# Reading a nanobody interface, one mutation at a time

The most distinctive feature of this site is an aspartate on the target, an acidic residue lying right beside a greasy patch. A binder here has to satisfy a negative charge and cover apolar surface within a few residues of each other. The target is a DUF3331 domain-containing protein from *Burkholderia stagnalis*, and the binder is a nanobody. The structures and binding effects described here, plausible as they may be, are computed and not measured.

Target sequence: MLNFTESPIGDARRSTRKRADRVISPLRPQLFVTILEAGDDALLIRWVESGRCHYGEQRWRLRAAARPGRCAISGQPIAPGEPVFRPVLRPAPVNGDEMIRPASVPRAGVTRDPCGTG

Starting nanobody: QVQLQESGGGLEQAGDSLRLSCAASGLIFSNGYDGWFRQAPGKEREFVAYILRRFRFTYYTNSVKGRFTISRDNAKNTVYLQMNSLKPEDTAVYYCARGDTYGAPTSPEGAAYWGQGTQVTVSS

Co-folded model of the target and the binder:
Amino acid sequence: MLNFTESPIGDARRSTRKRADRVISPLRPQLFVTILEAGDDALLIRWVESGRCHYGEQRWRLRAAARPGRCAISGQPIAPGEPVFRPVLRPAPVNGDEMIRPASVPRAGVTRDPCGTG
Amino acid sequence: QVQLQESGGGLEQAGDSLRLSCAASGLIFSNGYDGWFRQAPGKEREFVAYILRRFRFTYYTNSVKGRFTISRDNAKNTVYLQMNSLKPEDTAVYYCARGDTYGAPTSPEGAAYWGQGTQVTVSS
Repeated sequence: MLNFTESPIGDARRSTRKRADRVISPLRPQLFVTILEAGDDALLIRWVESGRCHYGEQRWRLRAAARPGRCAISGQPIAPGEPVFRPVLRPAPVNGDEMIRPASVPRAGVTRDPCGTG
Repeated sequence: QVQLQESGGGLEQAGDSLRLSCAASGLIFSNGYDGWFRQAPGKEREFVAYILRRFRFTYYTNSVKGRFTISRDNAKNTVYLQMNSLKPEDTAVYYCARGDTYGAPTSPEGAAYWGQGTQVTVSS
């Protein structure tokens, strides 16, 4: 008599099908960045950089950039004073000086863009 | 076409408060910033504050930190600058600005749209 109709492997094990797309960083070919979550003032980042560091989940927060650099997602330049996401963990992680521009964070939803006169 | 209109400027005494408004007409990019700049007579236009649209983040030039607050009312498509503890050196024409992207929000060259300006004068 077969009394177990539910799979013991239920839906709790489907995390891989929901992962956000990883990005091969334009900064270095061995760097892969995934935005796991995007809130209104913080990101949860997966950072995989062979030969340097590996963070499965890392919280990044908005700060004014302290120095020039380039966005880890888009490669676009960053000047001091610009808004950037950066790691906030203490002590400083190996990637503590890395930055992500807010414009490089994919939108959670679609909003209407300016047309003005159309 | 986006049009920006500042209001709320005037003559104040040092120590007073004043709130500027920037009403926008037309549609806006959800992914950008709103900012305030000011220009005193004979000086270049300088950054005062910005607020990001999608993200909860504000930033201020050092001389106004703790005294000025930028905020936004999305329902009214309006950005505010609350100016407390005014000083004579705050005397300037204040311009609101809007950027379509987050690049260079502290630079006048980064803005896509400008208001016509509102005069703020602070006497000692």

Numbering runs sequentially along each chain and does not follow an antibody scheme. The aspartate is the target's Asp40, and the binder's Arg56 forms a salt bridge with it. Next door, the binder's Phe55 covers the target's Leu62, Phe85, Pro102 and Val105. Both binder residues sit in CDR2, which supplies most of the contacts. CDR3 adds a few around the target's Pro83 and Pro102, and CDR1 reaches the target's Arg107.

Each variant below is compared with the template, meaning the best design so far. The starting nanobody is the first template.

## T106V

Due to T106V, the interaction is predicted to be reinforced. In the template, Thr106 in CDR3 only grazes the target's Gly81, whereas Val106 rests firmly against it. Valine is the less polar side chain, which probably suits this contact better. The whole pose also shifts, so the local change may not be the full story. Val106 is carried into the template.

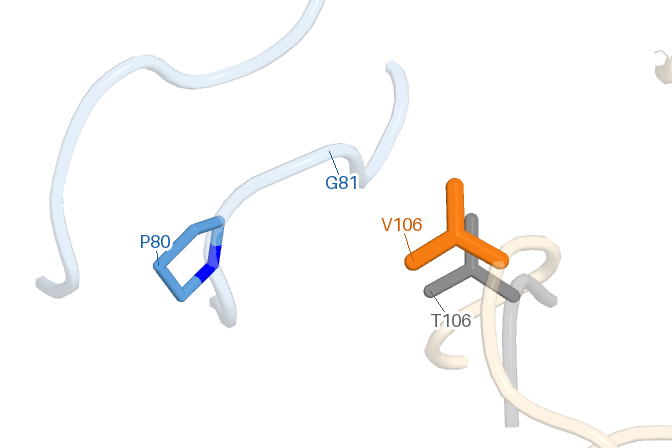
T106V beside the target's Pro80 and Gly81, with the old side chain in gray, the new one in orange and the target in blue. Here and below, any dashes link polar atoms that lie close in one sampled model; some don't hold up in repeat predictions, and the text doesn't count them.

## N31D and Y102A

The N31D, Y102A mutant is predicted to bind the target more avidly than the template. In CDR1, Asn31 sits near the target's Arg107 without engaging it closely, while Asp31 forms a salt bridge with it, as opposite charges would suggest. In CDR3, Tyr102 lies against the target's Pro102 and Ala103, and Ala102 gives that up for a marginal contact with Arg101. Elsewhere, the binder's Arg54 gains contact with Val105, and Tyr59 with Gly81. The two mutations arrive together, so neither can claim the gain. Both join the template.

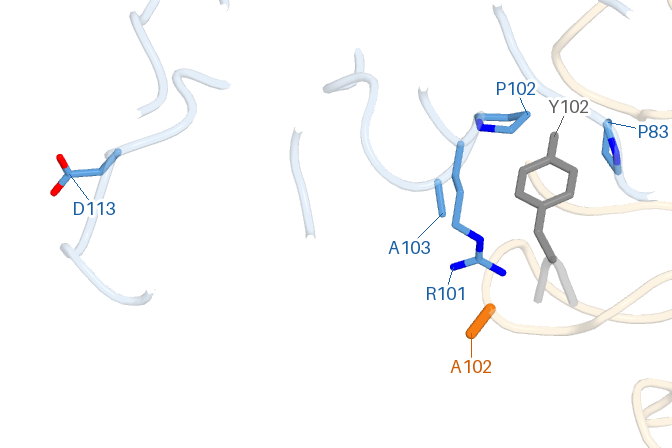
Y102A near the target's Arg101, Pro102 and Ala103.

## F55L and F57Y

The binder is changed by F55L and F57Y. What follows for binding, by prediction, is severe impairment. Both template residues are in CDR2. Phe55 covers the target's Asp40, Leu62, Phe85, Pro102 and Val105, while Phe57 covers Leu62, Arg63, Ala64 and Pro83. The variant's modelled placement is too uncertain for its new contacts to be read. Leucine lacks the aromatic ring and tyrosine adds a polar hydroxyl, so either could plausibly disturb this surface. The template keeps both phenylalanines.

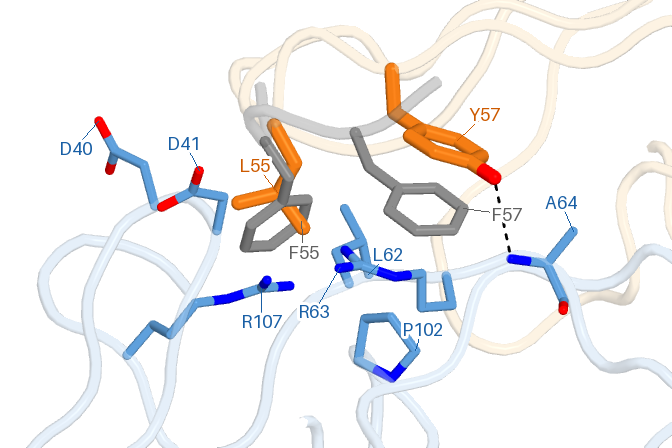
F55L and F57Y facing the target's Asp40, Leu62, Arg63 and Pro102.

## R54Q and A102E

The R54Q, A102E variant, set against the template, is predicted to be a much weaker binder of the target. The side chain of Arg54, in CDR2, hydrogen-bonds to the backbone of the target's Val105 and Pro106. It also lies against Val105 and Arg107, despite sharing Arg107's positive charge. Ala102 has only slight contact with the target's Arg101. The model gives no reliable placement for the variant. Glutamine is shorter than arginine and uncharged, which may cost part of this network. Glutamate should in principle suit Arg101, yet it does not rescue the pair. The template is unchanged.

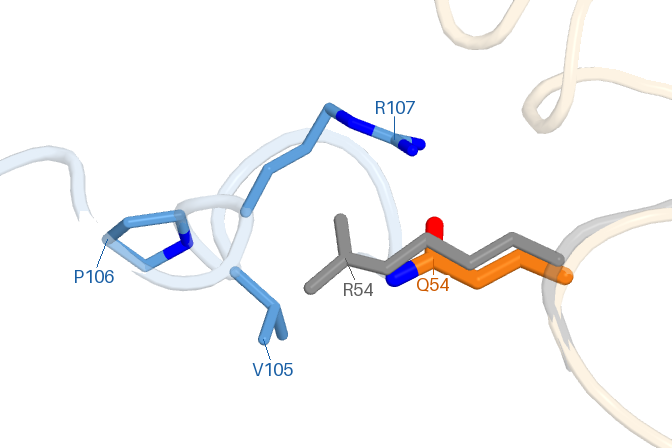
R54Q, laid onto the earlier design's pose, near the target's Val105, Pro106 and Arg107.

## D31Q and F55K

Given D31Q and F55K, the model expects binding that is greatly diminished. Gln31 replaces the salt bridge to the target's Arg107 with a hydrogen bond. Lys55 hydrogen-bonds to the backbone of Asp40 and still touches Asp40 and Leu62, but loses Phe85, Pro102 and Val105. The pose moves, and Arg54 loses its hydrogen bonds to Val105 and Pro106. A charged lysine is probably a poor substitute for phenylalanine on apolar surface, though D31Q may contribute too. Neither mutation is kept.

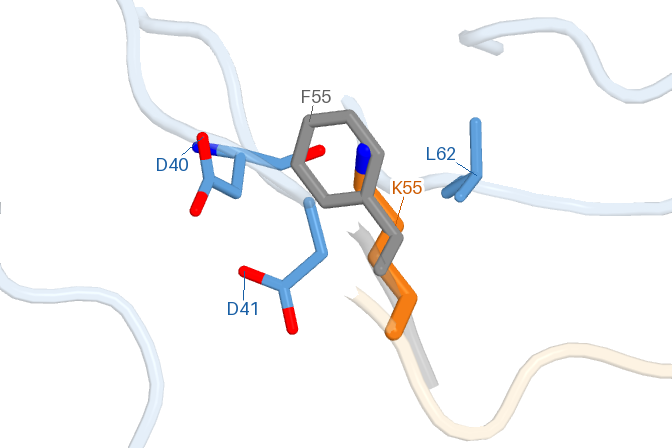
F55K near the target's Asp40, Asp41 and Leu62, with the old binder laid onto the new pose.

## Y50L and R54K

Due to Y50L and R54K, the interaction is predicted to be badly undermined. Tyr50, in CDR2, hydrogen-bonds through its side chain to the backbone of the target's Gly81 and rests on Pro83. Arg54 holds the backbone of Val105 and Pro106, as before. The variant has no dependable pose to compare. Leucine cannot replace tyrosine's hydrogen bond, which may matter. Lysine keeps arginine's positive charge, so lost charge is not the explanation. The template stands.

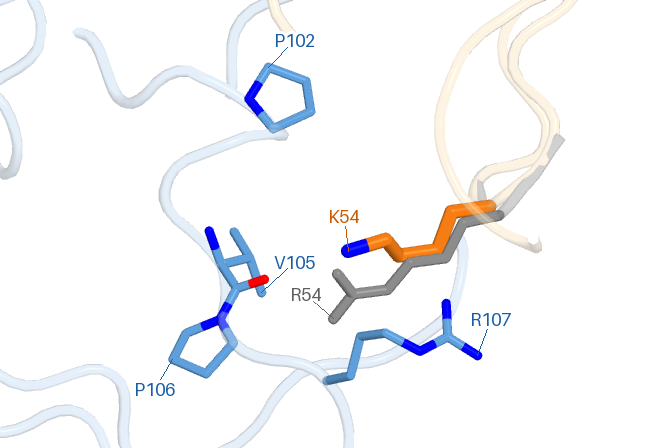
R54K, laid onto the earlier design's pose, near the target's Pro102, Val105, Pro106 and Arg107.

## S30A

The S30A mutant is predicted to bind the target about as well as the template does. Ser30, in CDR1, now makes only fleeting contact with the target's Arg107, and Ala30 does the same. With so little contact at stake, the lost hydroxyl probably has little to give up. The template retains Ser30.

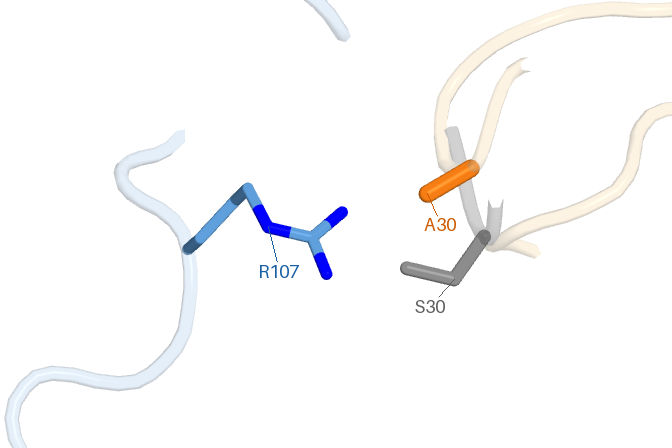
S30A near the target's Arg107.

## R53V

The binder is changed by R53V. What follows for binding, by prediction, is a large impairment. Neither Arg53, in CDR2, nor Val53 makes a steady contact with the target. The one noted difference is that neighboring Arg54 no longer lies close to the like-charged Arg107, which sounds more like relief than loss. The contacts do not explain this result. Arg53 stays.

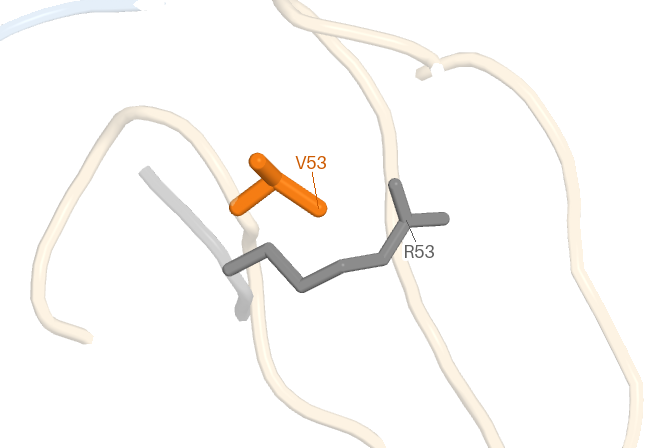
R53V in CDR2, with no target residue close enough to be drawn.

## T101I and A104S

The T101I, A104S variant, set against the template, is predicted to be a stronger binder of the target. Both positions are in CDR3. Thr101 touches the target's Ala103, and Ile101 extends that contact to Pro102. Ala104 merely skirts Glu82, while Ser104 hydrogen-bonds to it and sits against it. In exchange, Arg54 loses its packing on Val105. A larger apolar side chain beside proline and a hydroxyl beside an acid both make chemical sense, but the gain belongs to the pair. Ile101 and Ser104 enter the template.

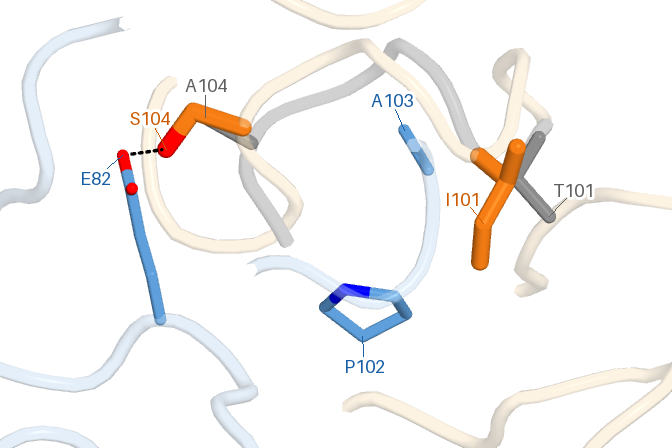
T101I and A104S near the target's Glu82, Pro102 and Ala103.

## F55K

Given F55K, the model expects binding that is greatly diminished. Phe55 still spans the target's Asp40, Leu62, Phe85, Pro102 and Val105, and with lysine the predicted placement can no longer be trusted. This time the mutation stands alone, so it is enough by itself to bring a large predicted loss. The likely reason is a charged chain replacing an aromatic one on mostly apolar surface. Phe55 remains.

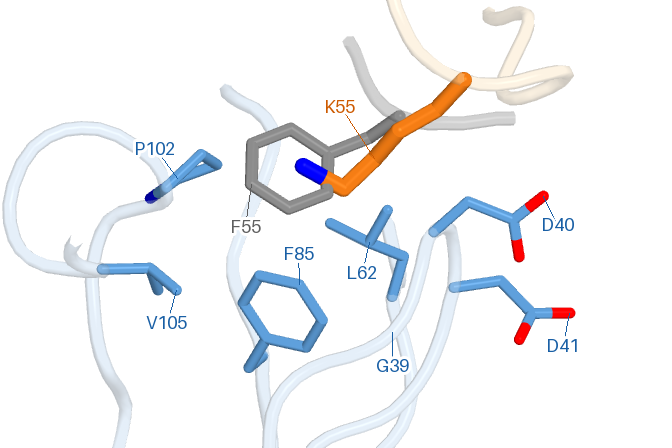
F55K, laid onto the earlier design's pose, near the target's Asp40, Leu62, Phe85, Pro102 and Val105.

## L52S and P105Y

Due to L52S and P105Y, the interaction is predicted to be severely undermined. Leu52 in CDR2 and Pro105 in CDR3 both rest on the target's Pro83. No trustworthy pose shows what replaces those contacts. Serine is smaller and more polar than leucine, and tyrosine is much bulkier than proline, so either may fit poorly. The template keeps both original residues.

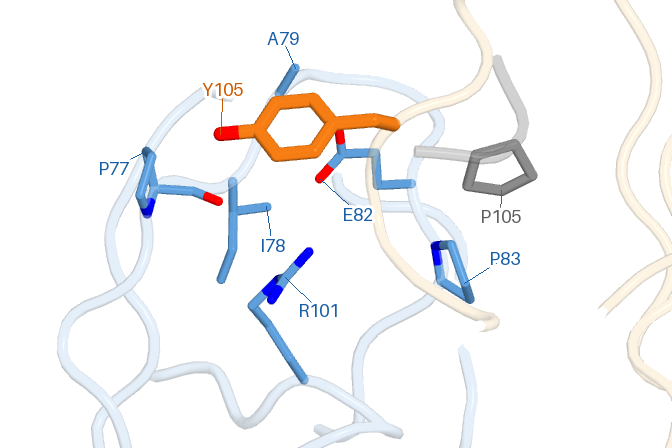
P105Y, laid onto the earlier design's pose, near the target's Glu82, Pro83 and Arg101.

## F57I

The F57I mutant is predicted to bind the target far less avidly than the template. Ile57 keeps contact with the target's Leu62 and Arg63 but loses Ala64 and Pro83. Next to it, Arg56 loses its backbone-to-backbone hydrogen bond with Asp40 and its salt bridge with Asp41. Isoleucine is apolar but smaller than phenylalanine and not aromatic, so greasiness alone appears insufficient here. Phe57 stays.

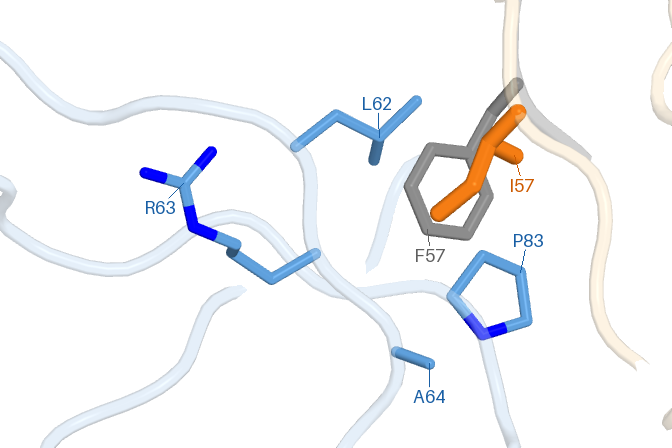
F57I near the target's Leu62, Arg63, Ala64 and Pro83.

## Y50M and V106S

The binder is changed by Y50M and V106S. What follows for binding, by prediction, is severe impairment. Met50 loses the hydrogen bond to the backbone of the target's Gly81 and has only a weak brush with Pro83. Ser106 has no steady contact, where Val106 rests on Gly81. Methionine lacks tyrosine's hydroxyl, and serine is smaller and more polar than valine. Their shares of the loss cannot be separated. Neither is adopted.

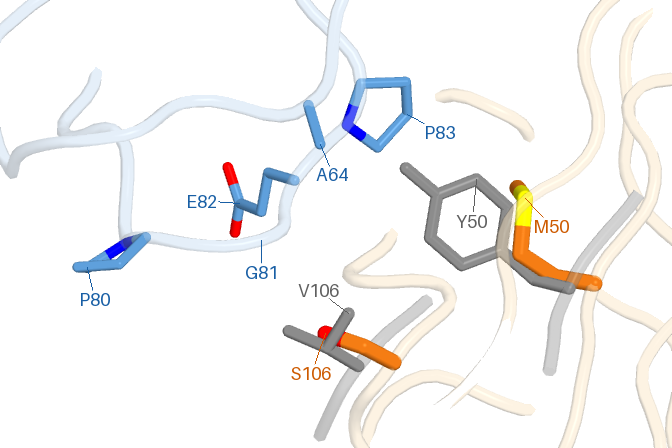
Y50M and V106S near the target's Gly81, Glu82 and Pro83.

## L52I and R54K

The L52I, R54K variant, set against the template, is predicted to be a far weaker binder of the target. Ile52 still rests on the target's Pro83. Lys54 stays near the like-charged Arg107 but loses the hydrogen bonds to the backbone of Val105 and Pro106. The pose shifts, Phe55 loses Pro102 and Val105, and Arg56 loses its backbone hydrogen bond with Asp40. Lysine again preserves the charge, so arginine's larger polar group may be what matters. The template keeps Leu52 and Arg54.

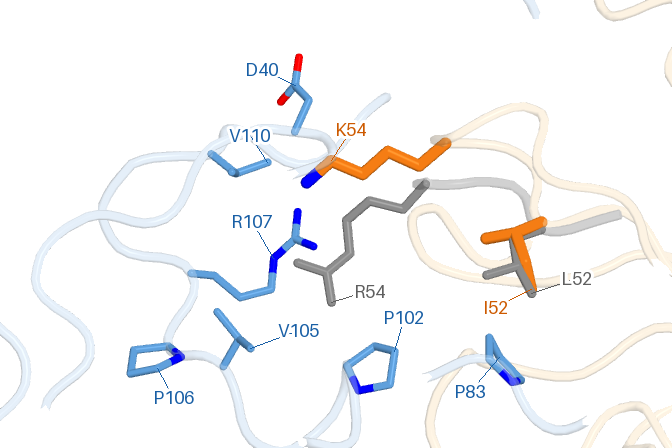
L52I and R54K near the target's Pro83, Val105, Pro106 and Arg107.

## F57D and Y59W

Given F57D and Y59W, the model expects binding that is greatly diminished. Phe57 covers the target's Leu62, Arg63, Ala64 and Pro83, and Tyr59, also in CDR2, touches Ala64 and Gly81. The variant's pose is too uncertain to interpret. Aspartate puts a small, charged group where an aromatic ring met largely apolar surface, a likely liability, while the effect of the larger tryptophan remains unknown. Both mutations are dropped.

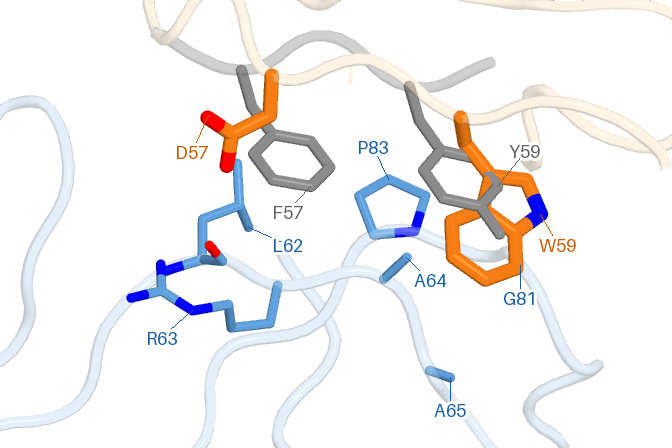
F57D and Y59W near the target's Leu62, Ala64, Gly81 and Pro83.

## L52G and R56K

Due to L52G and R56K, the interaction is predicted to be severely undermined. Gly52 has no side chain to rest on the target's Pro83. Arg56 forms salt bridges with Asp40 and Asp41 and a backbone-to-backbone hydrogen bond with Asp40. Lys56 holds none of these steadily, and the pose shifts. Since lysine is also positive, charge alone does not seem to secure this spot. The template is unchanged.

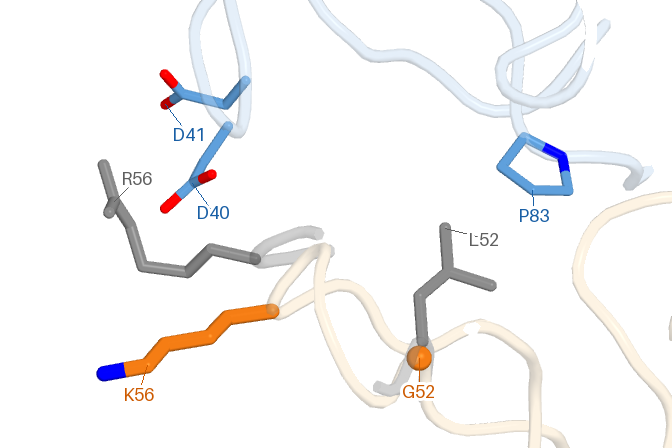
L52G and R56K near the target's Asp40, Asp41 and Pro83.

## A102Y and S104A

The A102Y, S104A mutant is predicted to bind the target less avidly than the template. Tyr102 preserves the backbone hydrogen bond to the target's Arg101 and adds contact with Ala103. Ala104 loses the hydrogen bond to Glu82 and keeps only a faint contact. The missing hydroxyl offers a plausible reason, though the mutations were not separated. Ala102 and Ser104 stay.

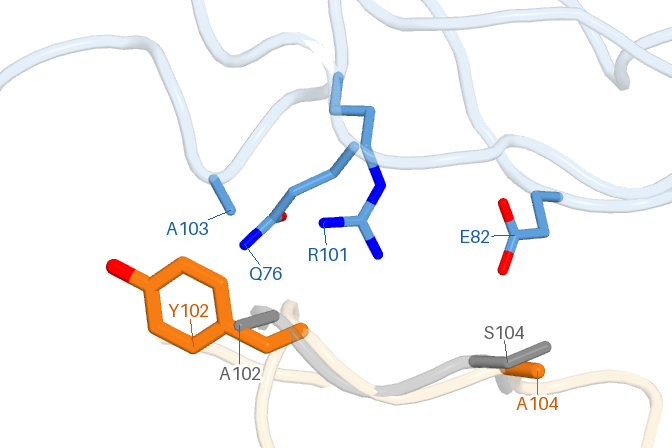
A102Y and S104A near the target's Glu82, Arg101 and Ala103.

## The best design

The overall best is the template carrying T106V, N31D, Y102A, T101I and A104S. It is predicted to bind far better than the starting nanobody, and its modelled interface is confident. The salt bridge from Asp31 to the target's Arg107, however, is not among its final contacts.

Final nanobody: QVQLQESGGGLEQAGDSLRLSCAASGLIFSDGYDGWFRQAPGKEREFVAYILRRFRFTYYTNSVKGRFTISRDNAKNTVYLQMNSLKPEDTAVYYCARGDIAGSPVSPEGAAYWGQGTQVTVSS

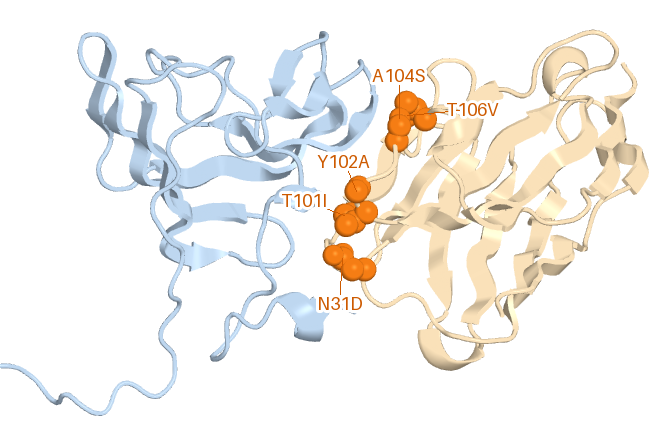
The whole final complex, with the target in pale blue, the binder in pale orange and the side chains that differ from the start as orange spheres.

## What this target wants from a binder

The predictions favor a CDR2 that combines aromatic cover with arginine. Positions 55 and 57 want phenylalanine: F55K and F57I each bring a large predicted loss alone, so avoid charge at 55 and a smaller aliphatic chain at 57. Arginine is favored at 54, for the backbone of the target's Val105 and Pro106, and at 56, for Asp40 and Asp41. Lysine fares badly at both, though always alongside another mutation. Tyr50 and Leu52 also look worth keeping, with the same caveat. Arg53 should stay too, for reasons the contacts do not reveal.

In CDR3, the predictions favor apolar side chains at 101 and 106, a small hydroxyl at 104 facing the target's Glu82, and alanine at 102, although these preferences rest partly on paired mutations. Position 30 tolerates the loss of its hydroxyl. Where mutations came in pairs, single variants would be the natural next test.